# Designing a minibinder against a Bacillota flavodoxin family protein

Target sequence: MKVAIRYYTKSKKGNTEKIAKHIENKINIEALDVTHPLEEVVDTLILVNAMYAANIDKEVKEFLKANKDNIKCVINVNSAASGASTYKTVKKTCDEYNIPISEKEFHTVASWIFLNKGRPNEEDFAKLDKFLEEVIK

Starting binder sequence: NAERERREFLEGMFAIAIDFAELIGDPGSEKIAKRLFKLNEKDDRAEMKKQARRLKAVASNPDLIKMGDKILEILSRN

A model of the two together, with the target as the first chain:
């Protein structure tokens, strides 16, 4: 099984990057931001993103469009200060480009400035680890 | 540039306010947050202050009220 990890974040050292790097360390696959195209077909793309104004960033949508022919399946992972999932929006984009997407998705509350300080915490990452064990392999 | 940093910070704040209002089903707060997002693109600080006060008055969710407070604090600095 060939797995790739791609993430997008506007924030330096933000929670989206932290989550992506946690997954990298857990499954031993380098996590790269979406400025890095997929150089080969992958069986699974773990797409790590964040909620932005009830949507996902255009950079995520552009990445999916540009790389659609190299993706056999997307697994969505996101954080949001609100705790909302980006799954519906990512699925809509994937459906538009005929990219298969797993119904198994992960999302968590994450800190932003004065909101949700300390999140994601070790319990949140333990839940992510359990999710990864279910969907990878 | 301090003004660009403030505008970018406020943009993120308004984006999160939209997300909260939509998630909890508060259309009054959602409308105000979307208006704030657009006003920030035009850098209409006086109107942004008015709308932030309206957000605090309309919202029942404590996090949205705290966001309104923070918005007013930031807009009062210079």
């Amino acid at each position: 099984m060939k797995v790739a990890i791609r993430y997008y974040t506007k924030s330096k050292k933000g929670n989206t990057e932290k989550i992506a790097k946690h997954i990298e360390n857990k499954i031993n696959i380098e996590a790269l931001d979406v400025t890095h195209p997929l150089e080969e077909v992958v069986d699974t793309l773990i797409l790590v993103n964040a909620m932005y104004a009830a949507n996902i960033d255009k950079e995520v949508k552009e990445f999916l469009k540009a790389n659609k022919d190299n993706i056999k399946c997307v697994i969505n992972v996101n954080s949001a200060a609100s705790g909302a999932s980006t799954y519906k929006t990512v699925k809509k984009t994937c459906d538009e480009y005929n990219i298969p997407i797993s119904e198994k998705e992960f999302h968590t509350v994450a800190s932003w400035i004065f909101l949700n300080k300390g999140r994601p915490n070790e319990e949140d990452f333990a839940k992510l680890d359990k999710f990864l064990e279910e969907v990878i392999k | 540039n301090a003004e660009r940093e403030r505008r970018e910070f406020l943009e993120g704040m308004f984006a999160i306010a939209i997300d909260f209002a939509e998630l909890i089903g508060d259309p009054g707060s959602e409308k105000i947050a979307k208006r704030l997002f657009k006003l920030n693109e035009k850098d209409d600080r006086a109107e942004m202050k008015k709308q932030a006060r309206r957000l605090k008055a309309v919202a029942s969710n404590p996090d949205l009220i705290k966001m309104g407070d923070k918005i007013l604090e930031i807009l009062s600095r210079n």

All structures and binding effects described here are a computational model's estimates, presumably reasonable but not measured.

## Candidate 1

Mutating the binder from E to Q at position 11 and E to D at position 22 is predicted to be neutral. Both mutations in helix 1 are conservative, and the model cannot place the binder reliably with or without them. The starting design remains the template, the best design so far.

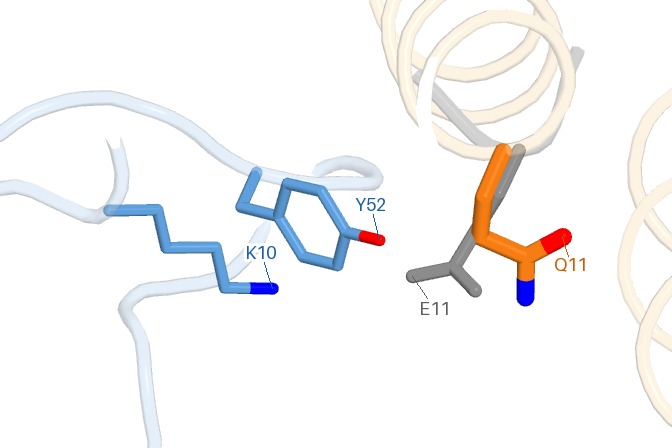
E to Q at position 11 beside target K10 and Y52, with old side chains gray, new ones orange and target residues blue. Here and below, any dashes link polar atoms that lie close in one sampled model; a bond that most other predictions lack is treated as absent in the text.

## Candidate 2

E to Y at position 11, D to H at 19 and E to H at 22 are together predicted to be deleterious. Helix 1 trades acidic side chains for rings, but without a dependable binding geometry no contact explains the decline.

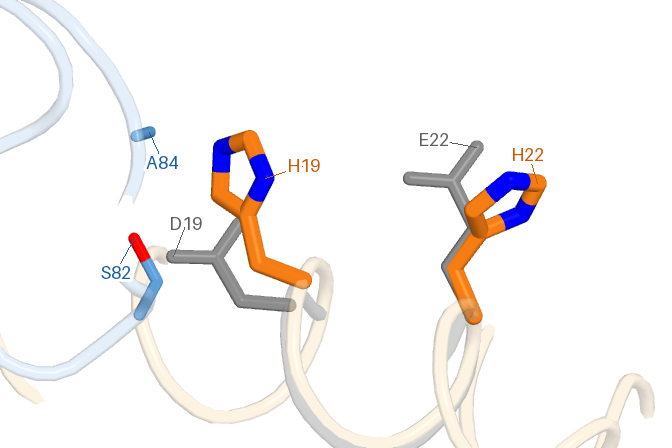
D to H at 19 and E to H at 22 with target S82 and A84, the old binder overlaid on the new pose.

## Candidate 3

F to H at position 37 is predicted to be neutral. Helix 2 receives a smaller, more polar ring, and the binder's placement stays uncertain.

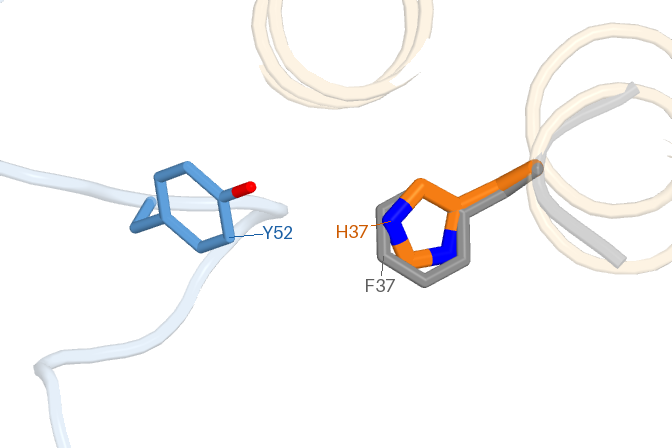
F to H at 37, with target Y52.

## Candidate 4

For I to K at position 18 with F to Y at 20, the predicted effect is deleterious. Both make helix 1 more polar, though the unresolved docking leaves the cause open.

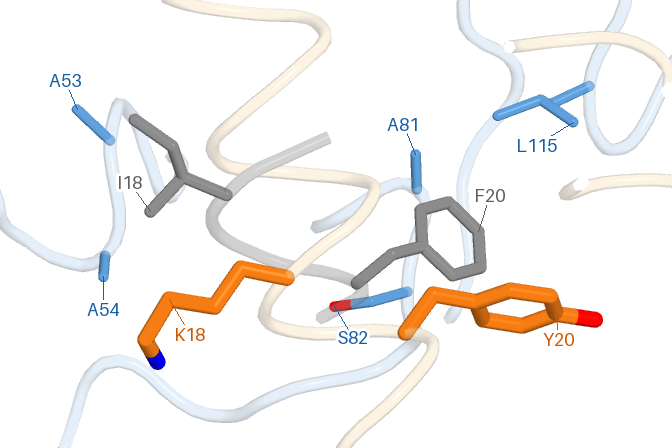
I to K at 18 and F to Y at 20, with target A53, A54, A81 and S82.

## Candidate 5

Pairing F to Y at position 9 with D to T at 63 is predicted to be neutral. Neither the added hydroxyl on helix 1 nor the removed charge on helix 4 brings a defined interface.

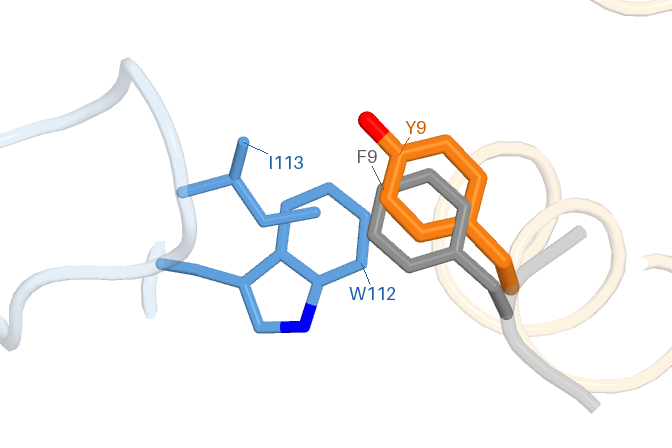
F to Y at 9, with target W112 and I113.

## Candidate 6

D to R at position 19 is predicted to be deleterious. This single mutation suggests that a long, positive side chain suits the position less than a short acid, although no trustworthy contacts show why.

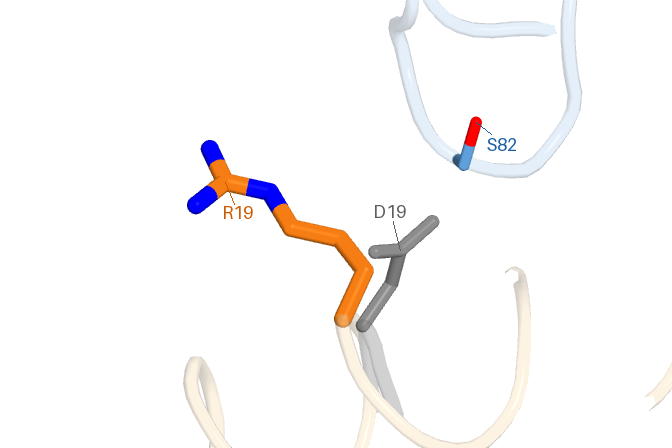
D to R at 19 with target S82, the old binder overlaid on the new pose.

## Candidate 7

D to N at position 19 and F to Y at 37 make a combination predicted to be deleterious. Asparagine keeps aspartate's shape without its charge, but the second mutation and the uncertain pose prevent blaming that loss.

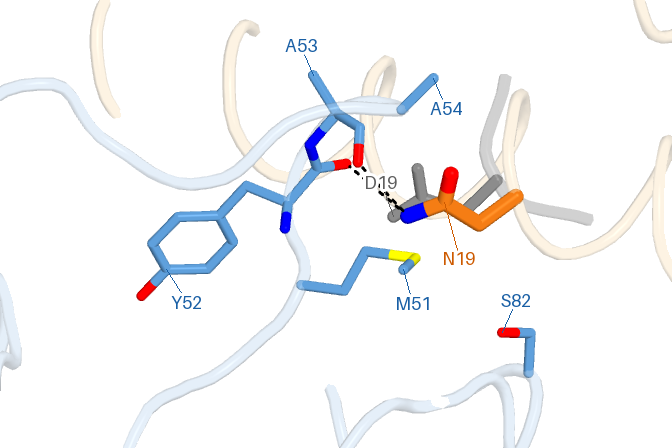
D to N at 19, with target M51, Y52, A53 and A54.

## Candidate 8

G to R at position 12, M to K at 13 and F to I at 20 are jointly predicted to be deleterious. Helix 1 gains positive charge and still finds no convincing site. The starting design remains the template.

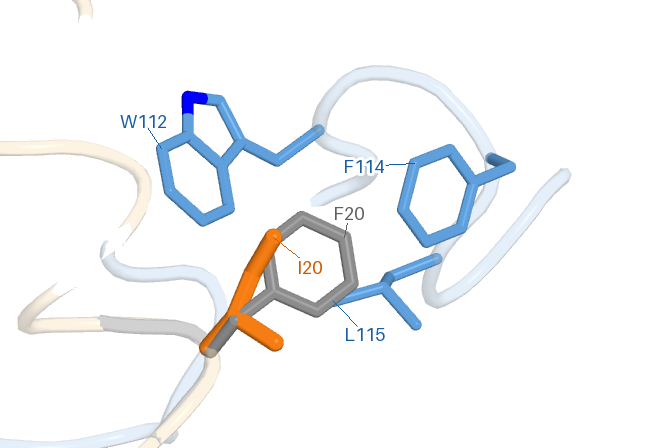
F to I at 20 with target W112, F114 and L115, the old binder overlaid on the new pose.

## Candidate 9

With F to E at position 9 and E to Q at 22, the prediction is neutral. Placement is unreliable before and after, so this says little about what either position needs once docked.

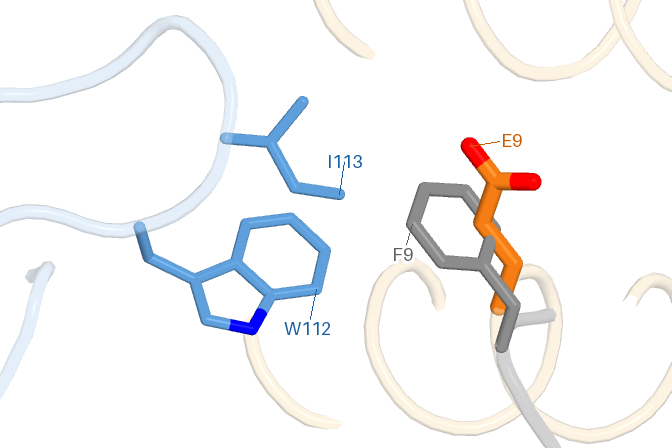
F to E at 9, with target W112 and I113.

## Candidate 10

E to R at position 11, I to G at 16, E to P at 22 and K to P at 66 are collectively predicted to be deleterious. There are no dependable contacts to compare, but glycine and proline tend to destabilize helices, which may matter in helices 1 and 4.

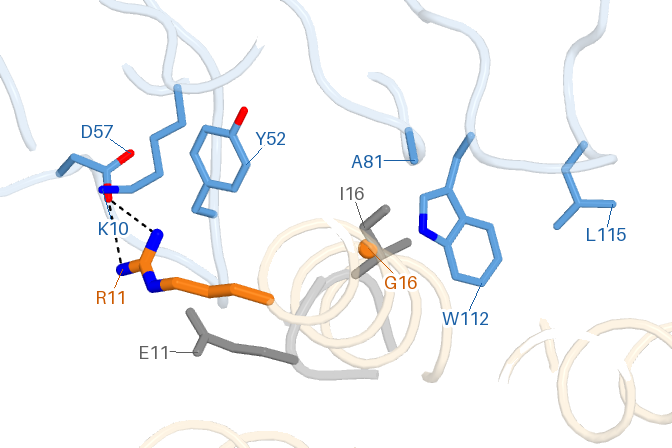
E to R at 11 and I to G at 16, with target K10, Y52, A81 and W112.

## Candidate 11

G to E at position 12 is predicted to be beneficial. The binder now adopts a credible pose, with its E12 lying against target W112 and hydrogen bonding to it. Glycine has no side chain to offer, whereas glutamate can rest its methylene groups on the indole ring and accept a bond from the ring's NH. It may also steady helix 1. This candidate becomes the template.

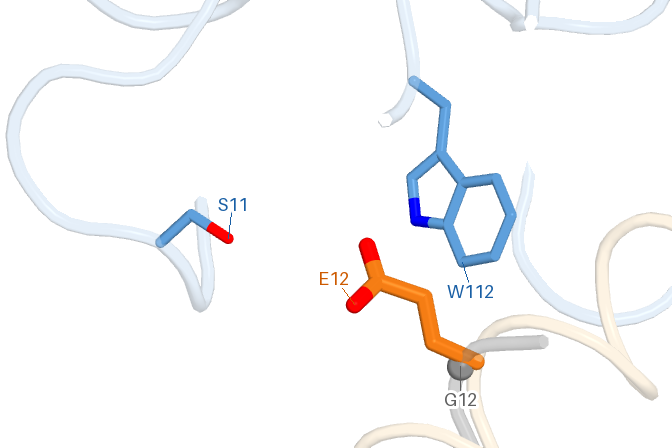
G to E at 12, with target S11 and W112.

## Candidate 12

Combining A to S at position 15, F to I at 20 and K to R at 66 is predicted to be beneficial. Binder S15 keeps alanine's contacts with target Y52 and A53 and adds a hydrogen bond to the A53 backbone. On helix 4, R66 stays against target F114 and gains a bond to its backbone. Binder I20 retains target S82 but gives up A81.

Loops expose backbone groups to polar side chains, so the new bonds are a plausible source of the gain, though no mutation is isolated. All three enter the template.

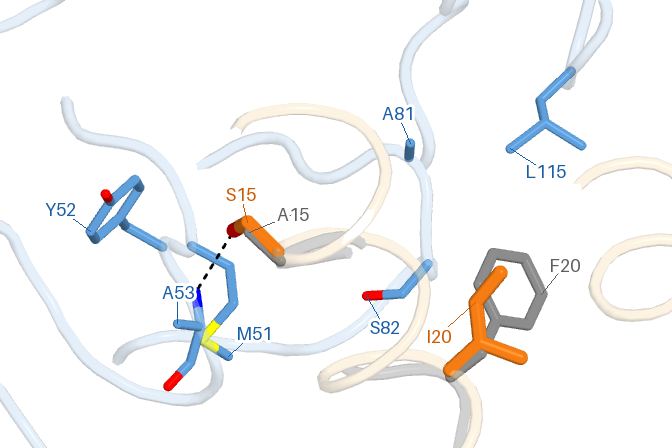
A to S at 15 and F to I at 20, with target Y52, A53, A81 and S82.

## Candidate 13

E to V at position 22 plus K to R at 34 is also predicted to be beneficial. Binder E22 only grazes target A54, while valine settles against it, a natural match for a methyl side chain. On helix 2, R34 just reaches target A53 and A54, where lysine has no lasting contact. Both mutations are carried forward.

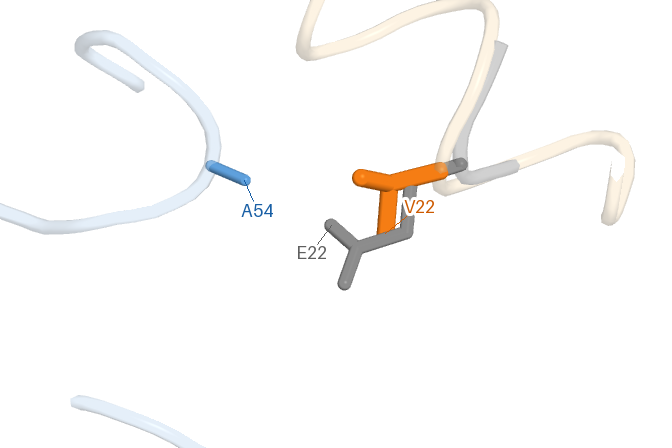
E to V at 22, with target A54.

## Candidate 14

For M to A at position 13 and M to I at 67, the model predicts a beneficial effect. Binder A13 still meets target W112, and I67 still meets target F114. Elsewhere, binder E11 gains contact with target Y52, and binder L23 with target M51 and A54. Replacing flexible methionines with more compact groups may let the helices seat more closely. The pair joins the template.

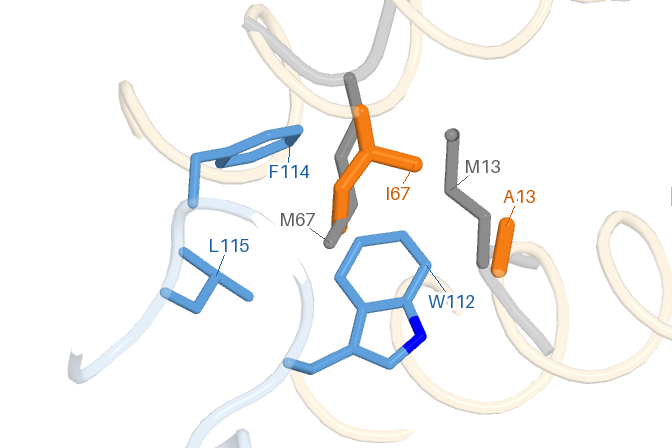
M to A at 13 and M to I at 67, with target W112 and F114.

## Candidate 15

A to L at position 13, I to L at 16, D to E at 19 and I to V at 67 are together predicted to be strongly deleterious. In the template, binder D19 hydrogen bonds to the backbone of target A53 and A54. The longer E19 keeps contact with target M51 but bonds to A81 and S82 instead. Binder L13 moves from target W112 to I113, and L16 exchanges target A81 for L115 while retaining W112. V67 stays on target F114.

Binder E12 also loses its bond to target W112, F9 loses contact with that ring, and L23 shifts from target M51 to S82. These modest chemical changes appear to pull helix 1 out of register, and the template is unchanged.

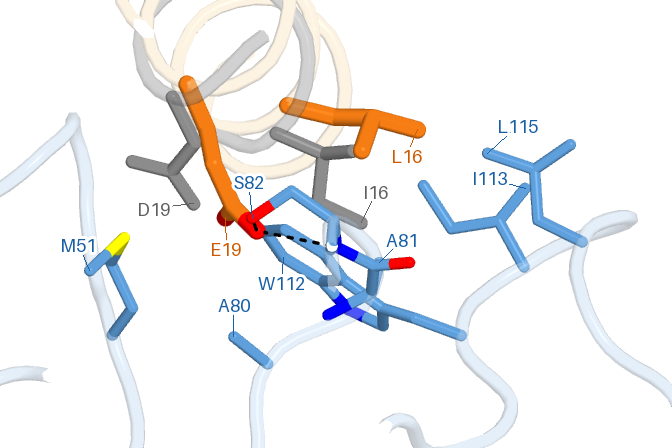
I to L at 16 and D to E at 19, with target M51, A81, S82, W112 and L115.

## Candidate 16

E to K at position 12, S to K at 15, D to A at 19 and V to F at 22 form a set predicted to be severely deleterious. The model can no longer place the binder. The mutations remove the side chains that hydrogen bond to target W112, A53 and A54, and put a bulky ring where valine meets A54. Any of these could contribute, and none is kept.

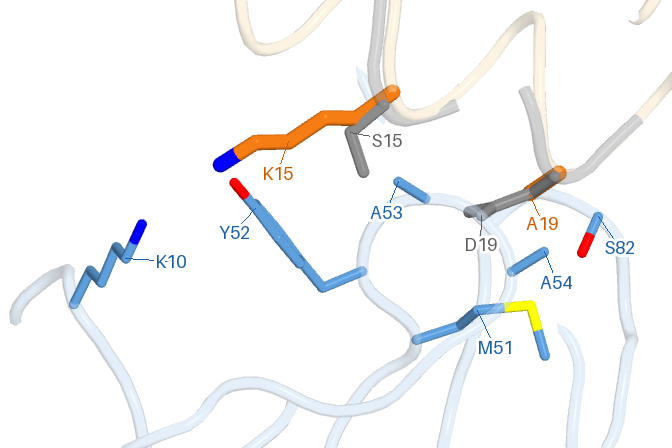
S to K at 15 and D to A at 19, with target M51, Y52, A53 and A54.

## Candidate 17

F to I at position 9, L to A at 39, K to F at 70 and I to V at 74 are jointly predicted to be beneficial. Binder K70 contacts only target F114, whereas F70 spans W112, I113 and F114. Binder I9 keeps target I113 but releases W112. Positions 39 and 74 make no sustained target contact before or after.

Binder L23 loses target M51 and A54, and S15 loses its close packing with target A53 while keeping the hydrogen bond. An aromatic ring against the hydrophobic loop may outweigh these losses, but its contribution is not tested alone. This candidate becomes the template.

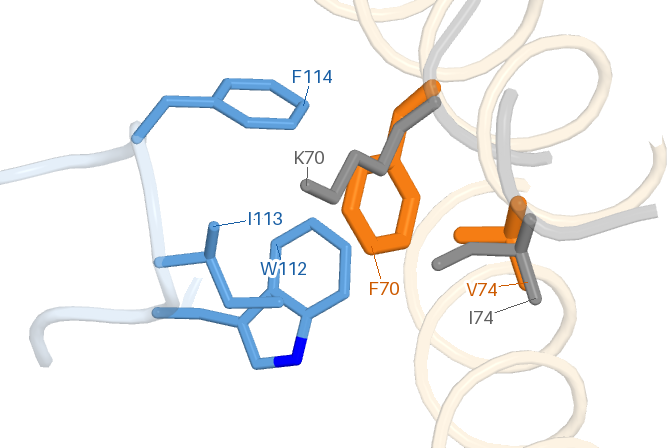
K to F at 70 and I to V at 74, with target W112, I113 and F114.

## Candidate 18

I to V at position 16 with R to P at 34 is predicted to be strongly deleterious. Binder V16 still contacts target A81 and W112, while P34 loses arginine's slight contact with target A53 and A54. Binder E11 loses its salt bridge to target K10, and V22 leaves target A54, although S15 and L23 recover their earlier packing. The contacts do not single out a cause: proline may distort helix 2, or valine may fill its space less well. The template stands.

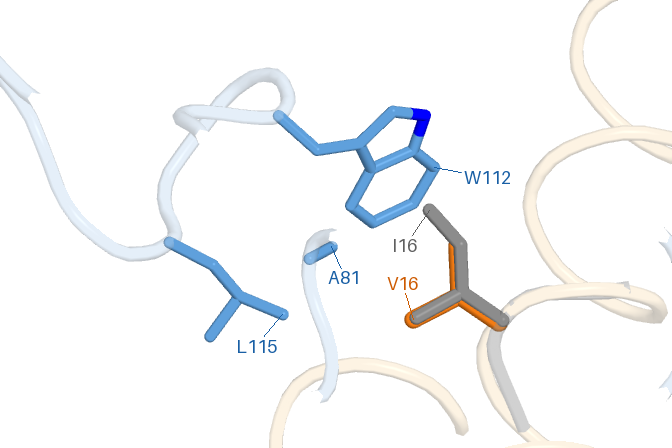
I to V at 16, with target A81, W112 and L115.

## What the target wants from a binder

The best design is candidate 17, which has a confidently modelled interface and is predicted to be far better than the start.

Final binder sequence: NAERERREILEEAFSIAIDIAVLIGDPGSEKIARRLFKANEKDDRAEMKKQARRLKAVASNPDLIRIGDFILEVLSRN

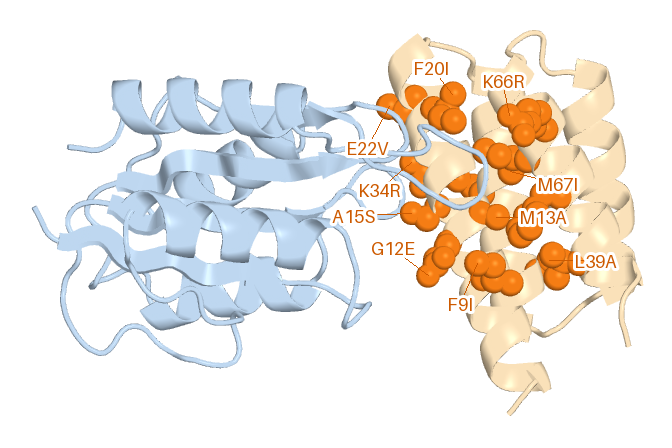
The final complex, with the target pale blue, the binder pale orange and side chains that differ from the start as orange spheres.

The predictions favor a binder that lays helix 1 across the target's loops and holds them with well-placed hydrogen bonds. Glutamate at binder position 12, bonded to target W112, is the only gain traced to a single mutation. A small hydroxyl at 15 and a short acid at 19 suit the backbone around target A53 and A54. Binder E11 adds a salt bridge to target K10 and a hydrogen bond to Y52.

The target's hydrophobic loop from W112 to L115 favors mostly nonpolar partners: binder I9, a small A13 and I16 on helix 1, and I67 and an aromatic F70 on helix 4. Binder R66 bonds to that loop's backbone, and D63 rests against target L115. Binder I18, V22 and F37 cover target A53, A54 and Y52 respectively, while I20 and L23 meet target S82 and A84.

The predictions disfavor replacing binder D19 or I16, placing a positive charge at 12, adding bulk at 13 or 15, and putting proline within a helix. Apart from arginine at 19, these warnings come from combined mutations, so each is provisional.